Client: My target is homeodomain-only protein from teleost fish, possibly just one domain of it: MSANGNAALGVRLTEDQVKVLEENFTKVSKHPDETTLMLIAAECGLSEEQTAVWFRMRNAQWRKAEGLPAELGSVKD

The starting binder is a nanobody, numbered sequentially along its chain: QVQLVESGGGLVQSGDSLRLSCTASGRDFSVLALGWYRQAPGKRRELVADIGVLGSTNYADSVKGRFTISRDNTKDTVYLQMNSLKPEDTAVYYCNAQDIFTAKEYWGKGTQVTVSS

Co-folded model of the target and the binder:
């Protein structure tokens, strides 16, 4: 990934890129295997490494939200 | 909702240095892509520098070699070190953040930088 100009896709994400990433996270797999990561990255125009980092960060966020104590409004279990 | 507060602007002389700071609140800072934009009177707002969640940086050609963007996730702060300032750098400088999970963008109110000759 050469950084000639603003080709670095990891600096900012478009709405379309986020939509693809989030849909895969929620609807397909929270832990995509190597082949699935490659396909998601290709669809988003990101490197496989950038895509893997996004999923790691998204999982950390998701686990933190699941591990927090129940709030008064969090009674749906 | 992300709130961004800039500081560090002021009046300096040509050749001086100045460091801008922008502190973010309301969201985990580590998931924000950060940037500095500027707008001079009568001109469109332009990107000065940005820094991604992966640490990659980009700079406008007019500031390369003089300005450095950095972030400190322990202080929820992004910085813009501005060296060798020129009168043409005079502008209101705005902090910008993008949440990488929603793509929503947030803007600070801006801080004035004035470089006299």
């Amino acid at each position: 990934m050469s950084a000639n100009g603003n080709a670095a896709l990891g600096v900012r994400l478009t709405e379309d890129q986020v939509k693809v990433l989030e849909e895969n996270f929620t609807k397909v797999s929270k832990h995509p295997d190597e082949t699935t990561l490659m396909l998601i990255a290709a669809e988003c125009g990101l490197s496989e490494e950038q895509t893997a980092v996004w999923f790691r960060m998204r999982n950390a966020q998701w686990r933190k939200a699941e591990g927090l104590p129940a709030e008064l409004g969090s009674v749906k279990d | 909702q992300v709130q961004l507060v800039e500081s560090g602007g002021g009046l300096v002389q040509s050749g001086d240095s100045l460091r801008l700071s922008c502190t973010a609140s309301g969201r985990d800072f580590s998931v924000l892509a950060l940037g500095w934009y500027r707008q001079a009177p009568g001109k469109r707002r332009e990107l000065v520098a940005d820094i991604g969640v992966l640490g990659s940086t980009n700079y406008a050609d007019s500031v390369k070699g003089r300005f450095t963007i950095s972030r400190d996730n322990t202080k929820d702060t992004v910085y813009l070190q501005m060296n060798s300032l020129k009168p043409e750098d005079t502008a209101v400088y705005y902090c910008n953040a993008q949440d990488i999970f929603t793509a929503k963008e947030y803007w600070g109110k801006g801080t004035q930088v004035t470089v006299s000759s």

How does it sit?

Consultant: Structures and outcomes here are computed rather than measured, with each verdict on binding resting on a predicted score for the interface. The nanobody spans a target loop and the neighboring helices. At the loop, binder A33, L34, N96 and Q98 surround target R12, and binder D50 meets V11. On the helices, binder I100 and F101 cover the area around target W54 and M57, while A103 rests against E15 and V18. In CDR2, binder V53 contacts target M57, and binder L54 contacts target V53.

Client: Take S to R at position 30 with L to P at position 34, both in CDR1. S30 grazes target M57, and the L34 backbone hydrogen-bonds to R12.

Consultant: This variant is far inferior by the score, and no reliable pose emerges. Proline lacks a backbone NH and restricts the chain, which may disturb the site for R12, but the arginine could also be responsible.

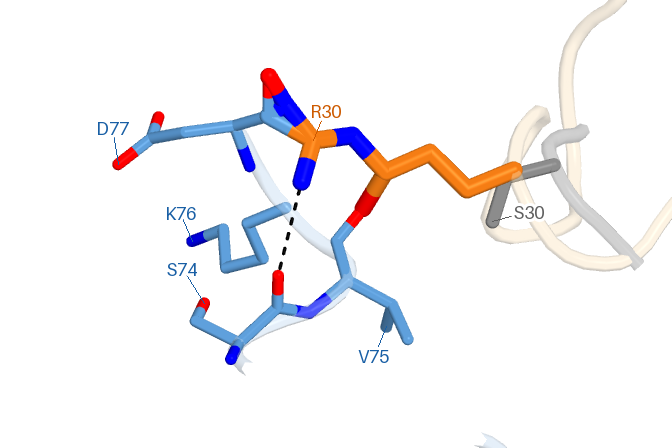
S to R at position 30 with target S74 to D77, showing the old side chain in gray, the new one in orange and target residues in blue. Only one of the repeated predictions is pictured each time, with dashes for its possible hydrogen bonds; the description keeps to bonds found in a majority of the models.

Client: What about V to Y at position 31 and L to E at position 54? V31, in CDR1, has no consistent contact, while L54 lies against target V53.

Consultant: The pair is predicted to improve binding and becomes the best design so far. Y31 reaches target M57 and Q61, hydrogen-bonding to the Q61 backbone. E54 keeps the contact with target V53 and adds a salt bridge to R56. A longer reach and a complementary charge both plausibly help, though I cannot divide the credit.

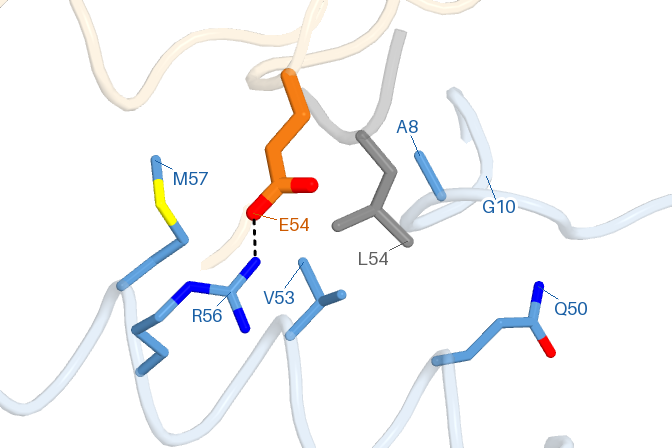
L to E at position 54, with target V53, R56 and M57.

Client: Suppose that design takes Y to L at position 31 and I to L at position 51. Y31 holds target M57 and Q61, and I51, in CDR2, only brushes V11.

Consultant: It underperforms in silico. L31 hardly reaches M57, and L51 has no lasting contact. Target R12 gains bonds to the binder's L34 backbone and D50, but these may not compensate for losing the tyrosine's ring and hydrogen bond.

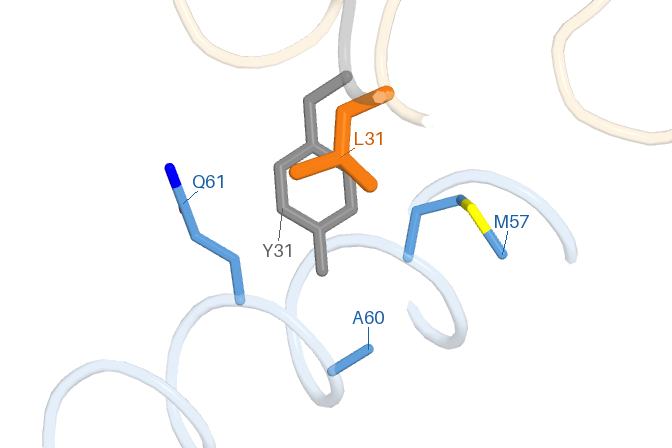
Y to L at position 31, with target M57, A60 and Q61.

Client: And F to L at position 101? That CDR3 ring sits against target W54, M57, R58 and Q61.

Consultant: This substitution is computed to be favorable and joins the best design so far. Leucine touches the same residues, so the contacts alone do not explain the gain. Perhaps a smaller, branched hydrophobic side chain fits the helix surface more comfortably.

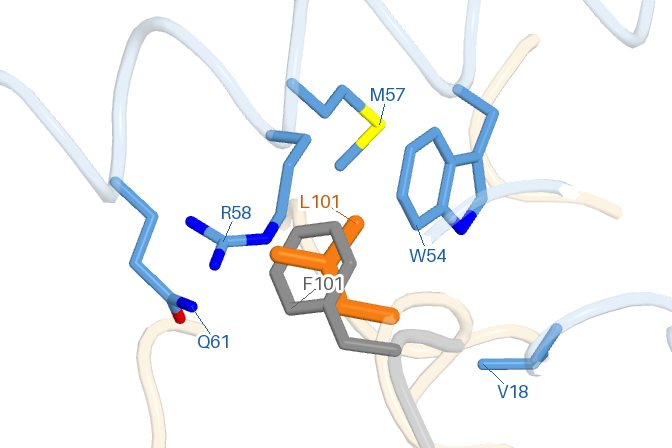
F to L at position 101, with target W54, M57, R58 and Q61.

Client: Next door is T to G at position 102. The threonine makes only slight contact with target V18.

Consultant: That is predicted to impair binding severely, leaving no trustworthy pose. With so little direct contact to lose, I suspect that glycine loosens CDR3 and unsettles the residues on either side.

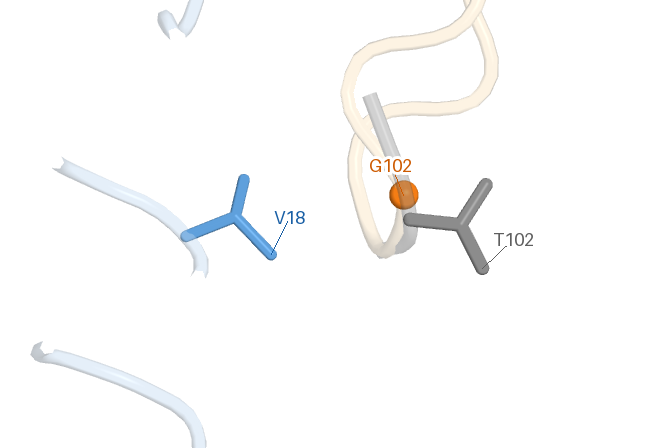
T to G at position 102, with target V18.

Client: How about A to G at position 103, where the alanine rests on target E15 and V18?

Consultant: It underperforms by a wide margin in silico. G103 merely skims L13 and V18, although binder A33 now meets target V11 and binder E105 forms a salt bridge with R12. The methyl group probably fills a small space against the helix, and glycine may also add unhelpful flexibility.

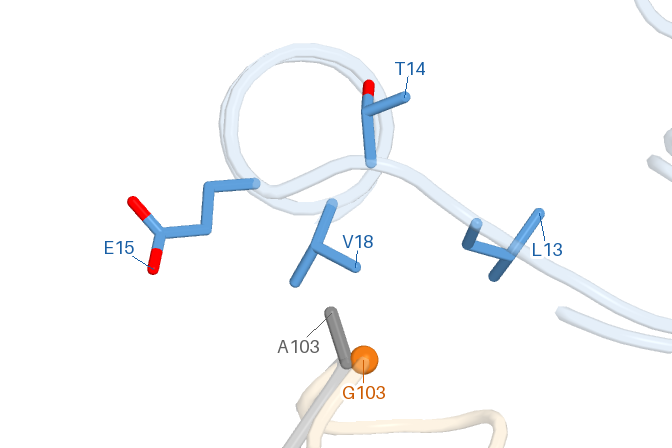
A to G at position 103, with target L13, E15 and V18.

Client: Consider Y to I at position 31 with Q to F at position 98. Y31 engages target M57 and Q61, while Q98, in CDR3, lies along R12 and hydrogen-bonds to the L13 backbone.

Consultant: The variant is markedly inferior by the score. I31 scarcely touches M57, and F98 contacts R12 and L13 without the hydrogen bond. The pose moves, with binder E54 gaining M57, E105 pairing with R12, and D50 leaving V11. Both new side chains give up a bond to the target backbone, and either loss could matter.

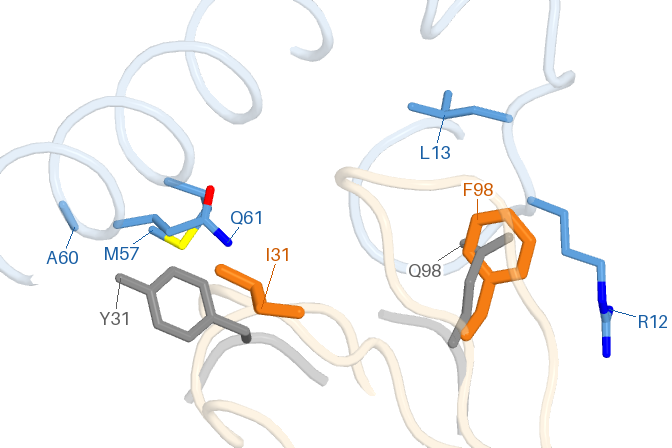
Q to F at position 98 and Y to I at position 31, with target R12, L13, M57 and Q61.

Client: What happens with G to W at position 35? This CDR1 glycine is just within reach of target R12.

Consultant: Tryptophan outperforms it in silico, giving a new best design so far. W35 lies against R12, and the binder repositions. Framework Y37 now hydrogen-bonds to R12, E105 forms a salt bridge with it, and I100 settles against target W54, while D50 loses V11. An aromatic face suits arginine's flat, charged end, so the ring may help organize this site.

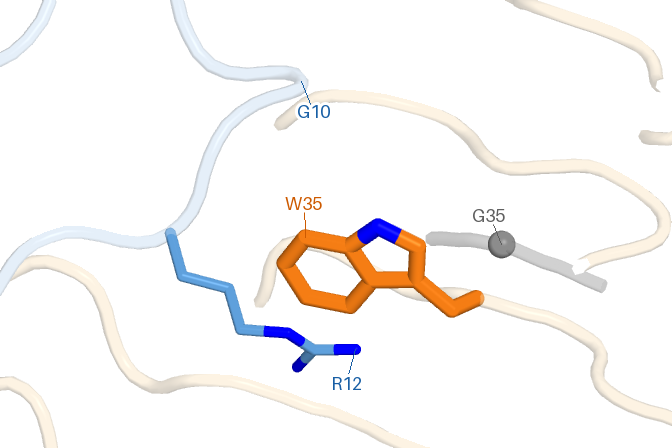
G to W at position 35, with target G10 and R12.

Client: Now D to E at position 28 and T to N at position 57. D28, in CDR1, has a salt bridge to target K64, and T57, in CDR2, grazes N6.

Consultant: The score is essentially level, so neither is carried forward. E28 preserves the salt bridge, and N57 makes no regular contact. Keeping the charge while losing a marginal touch seems to change little.

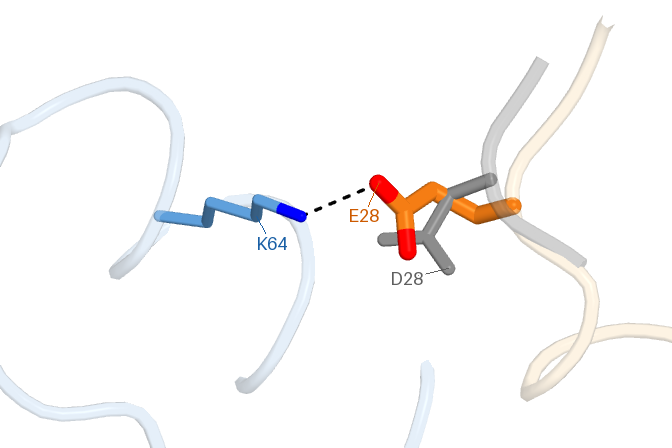
D to E at position 28, with target K64.

Client: What of Y to H at position 31 with L to M at position 101? Both original residues touch target M57 and Q61, with Y31 bonding to the Q61 backbone and L101 also covering W54 and R58.

Consultant: Together they are computed to be unfavorable. H31 retains contact with Q61 but loses M57 and the hydrogen bond, while M101 keeps everything except Q61. Thinner coverage of this helix is a likely cause, though it cannot be assigned to either substitution alone.

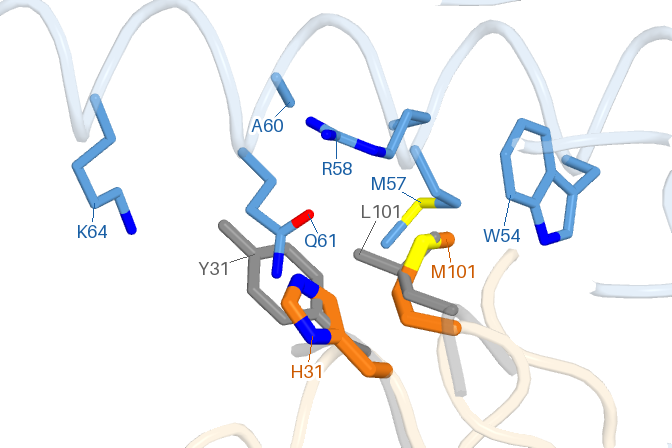
L to M at position 101 and Y to H at position 31, with target W54, M57, R58 and Q61.

Client: And L to A at position 101 by itself, replacing the leucine that meets target W54, M57, R58 and Q61?

Consultant: Predicted binding is greatly impaired. A101 has only glancing contacts with V18, W54, R58 and Q61, though binder Y31 picks up target A60. Leucine can apparently stand in for a ring here, but a methyl group seems too small to fill the space.

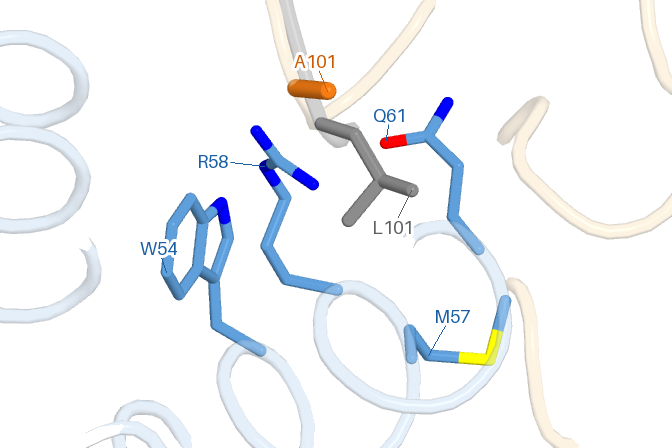
L to A at position 101, with target W54, M57, R58 and Q61.

Client: What about D to E at position 28 alone? The aspartate pairs with target K64.

Consultant: It makes no appreciable difference in silico, and D28 stays. Glutamate forms the same salt bridge, presumably because the flexible lysine accommodates either length of acid.

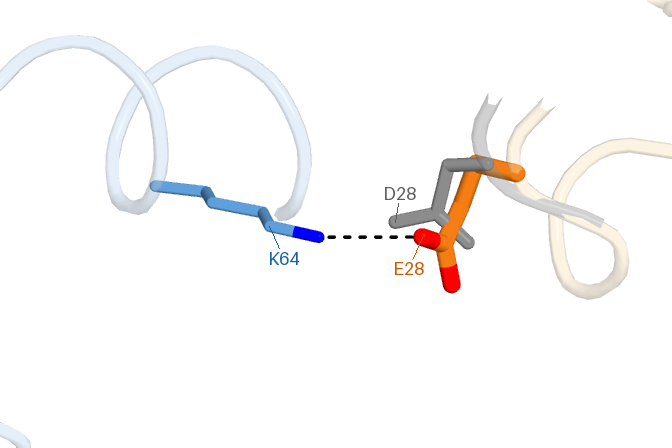
D to E at position 28, with target K64.

Client: Take S to P at position 56 with T to P at position 102. S56, in CDR2, lightly touches target G5 and N6, and T102 brushes V18.

Consultant: This pair is computed to be strongly unfavorable. P56 finds target A7, but P102 has no stable contact. CDR3 also loses ground, as I100 slips off target W54, L101 off M57 and A103 off E15. Alongside the glycine result, this suggests that position 102 supports the loop's shape, although P56 may contribute.

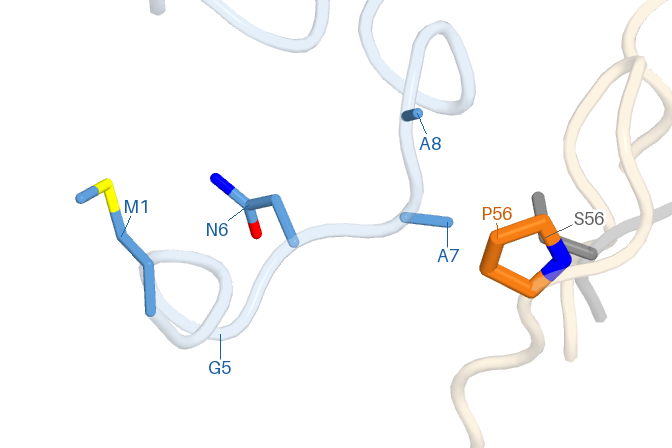
S to P at position 56, with target G5, N6 and A7.

Client: How does I to R at position 100 fare? The isoleucine lies against target W54 and M57, and its backbone hydrogen-bonds to W54.

Consultant: Arginine is inferior by the score. It keeps M57 and the backbone bond, touches L13 and hydrogen-bonds to the V11 backbone, while binder S56 gains target L9. However, the packing against W54 is gone. The extra contacts probably cannot repay that loss and the cost of placing a charge among hydrophobic residues.

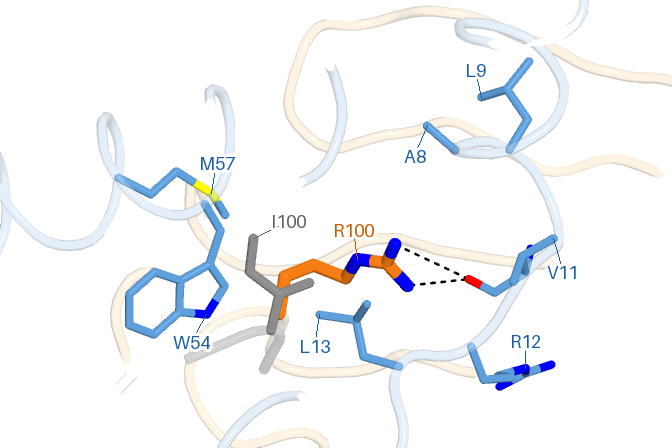
I to R at position 100, with target V11, L13, W54 and M57.

Client: And T to S at position 57, where the threonine just reaches target N6?

Consultant: Predicted binding is about unchanged, so T57 remains. Serine has no persistent contact. Since asparagine is also tolerated here, this position appears to contribute little.

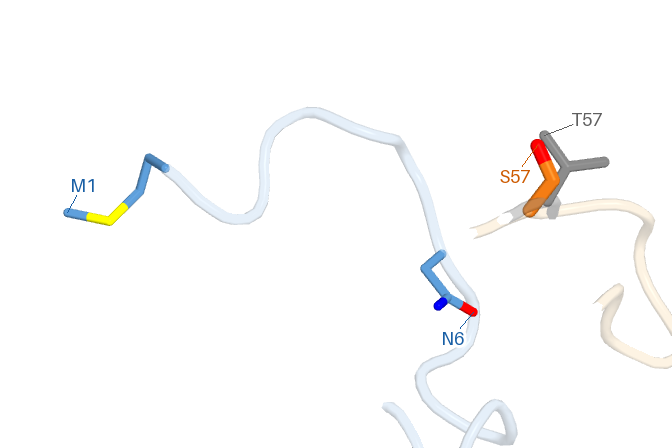
T to S at position 57, with target M1 and N6.

Client: What about W to S at position 35, replacing the ring that lies against target R12?

Consultant: The variant underperforms in silico. S35 hydrogen-bonds to R12, and binder D50 regains target V11. As the glycine comparison also suggests, broad aromatic contact seems to serve this arginine better than a small residue does, even one offering a hydrogen bond.

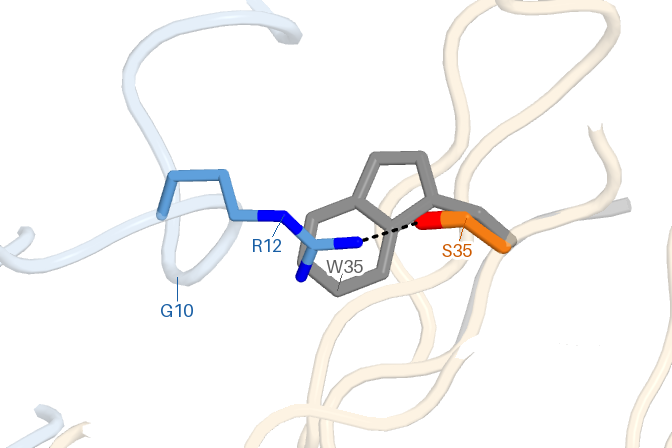
W to S at position 35, with target G10 and R12.

Client: Which design comes out best overall?

Consultant: It carries V to Y at position 31, G to W at position 35, L to E at position 54 and F to L at position 101. It is far superior to the start by the score, and its interface is predicted with confidence. Its sequence is: QVQLVESGGGLVQSGDSLRLSCTASGRDFSYLALWWYRQAPGKRRELVADIGVEGSTNYADSVKGRFTISRDNTKDTVYLQMNSLKPEDTAVYYCNAQDILTAKEYWGKGTQVTVSS

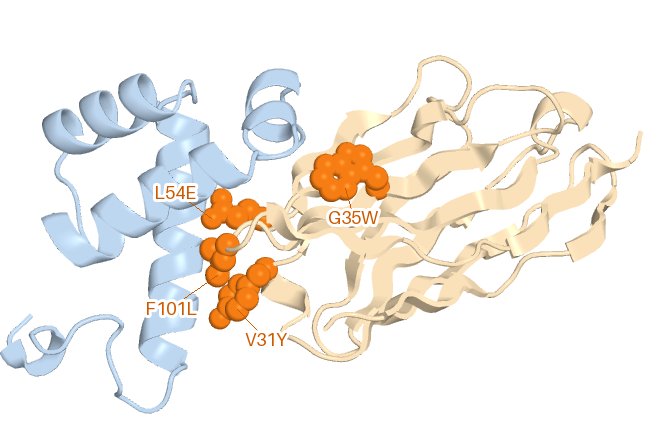
The whole final complex, with the target in pale blue, the binder in pale orange and side chains that differ from the start as orange spheres.

Client: So what does this target want from a binder?

Consultant: The predictions favor a binder that holds two areas. Around target R12, they favor an aromatic face at binder position 35, supported by polar partners Y37, N96, Q98 and E105, with Q98 also bonding to the L13 backbone. On the helix bearing target W54, M57 and Q61, they favor branched hydrophobic residues at binder positions 100 and 101. Tyrosine at 31 also appears to suit this helix, though it always changes alongside another residue.

At the edges, the favored design has a small side chain, A103, against target E15 and V18. Binder E54 pairs with target R56, and either acid at position 28 pairs with K64. Position 57 looks tolerant.

The predictions argue against shrinking position 35, cutting 101 down to alanine, putting arginine at 100 or placing glycine at 102 or 103. Prolines at 34, 56 and 102 and phenylalanine at 98 also warrant caution, although the evidence against them comes only from paired substitutions.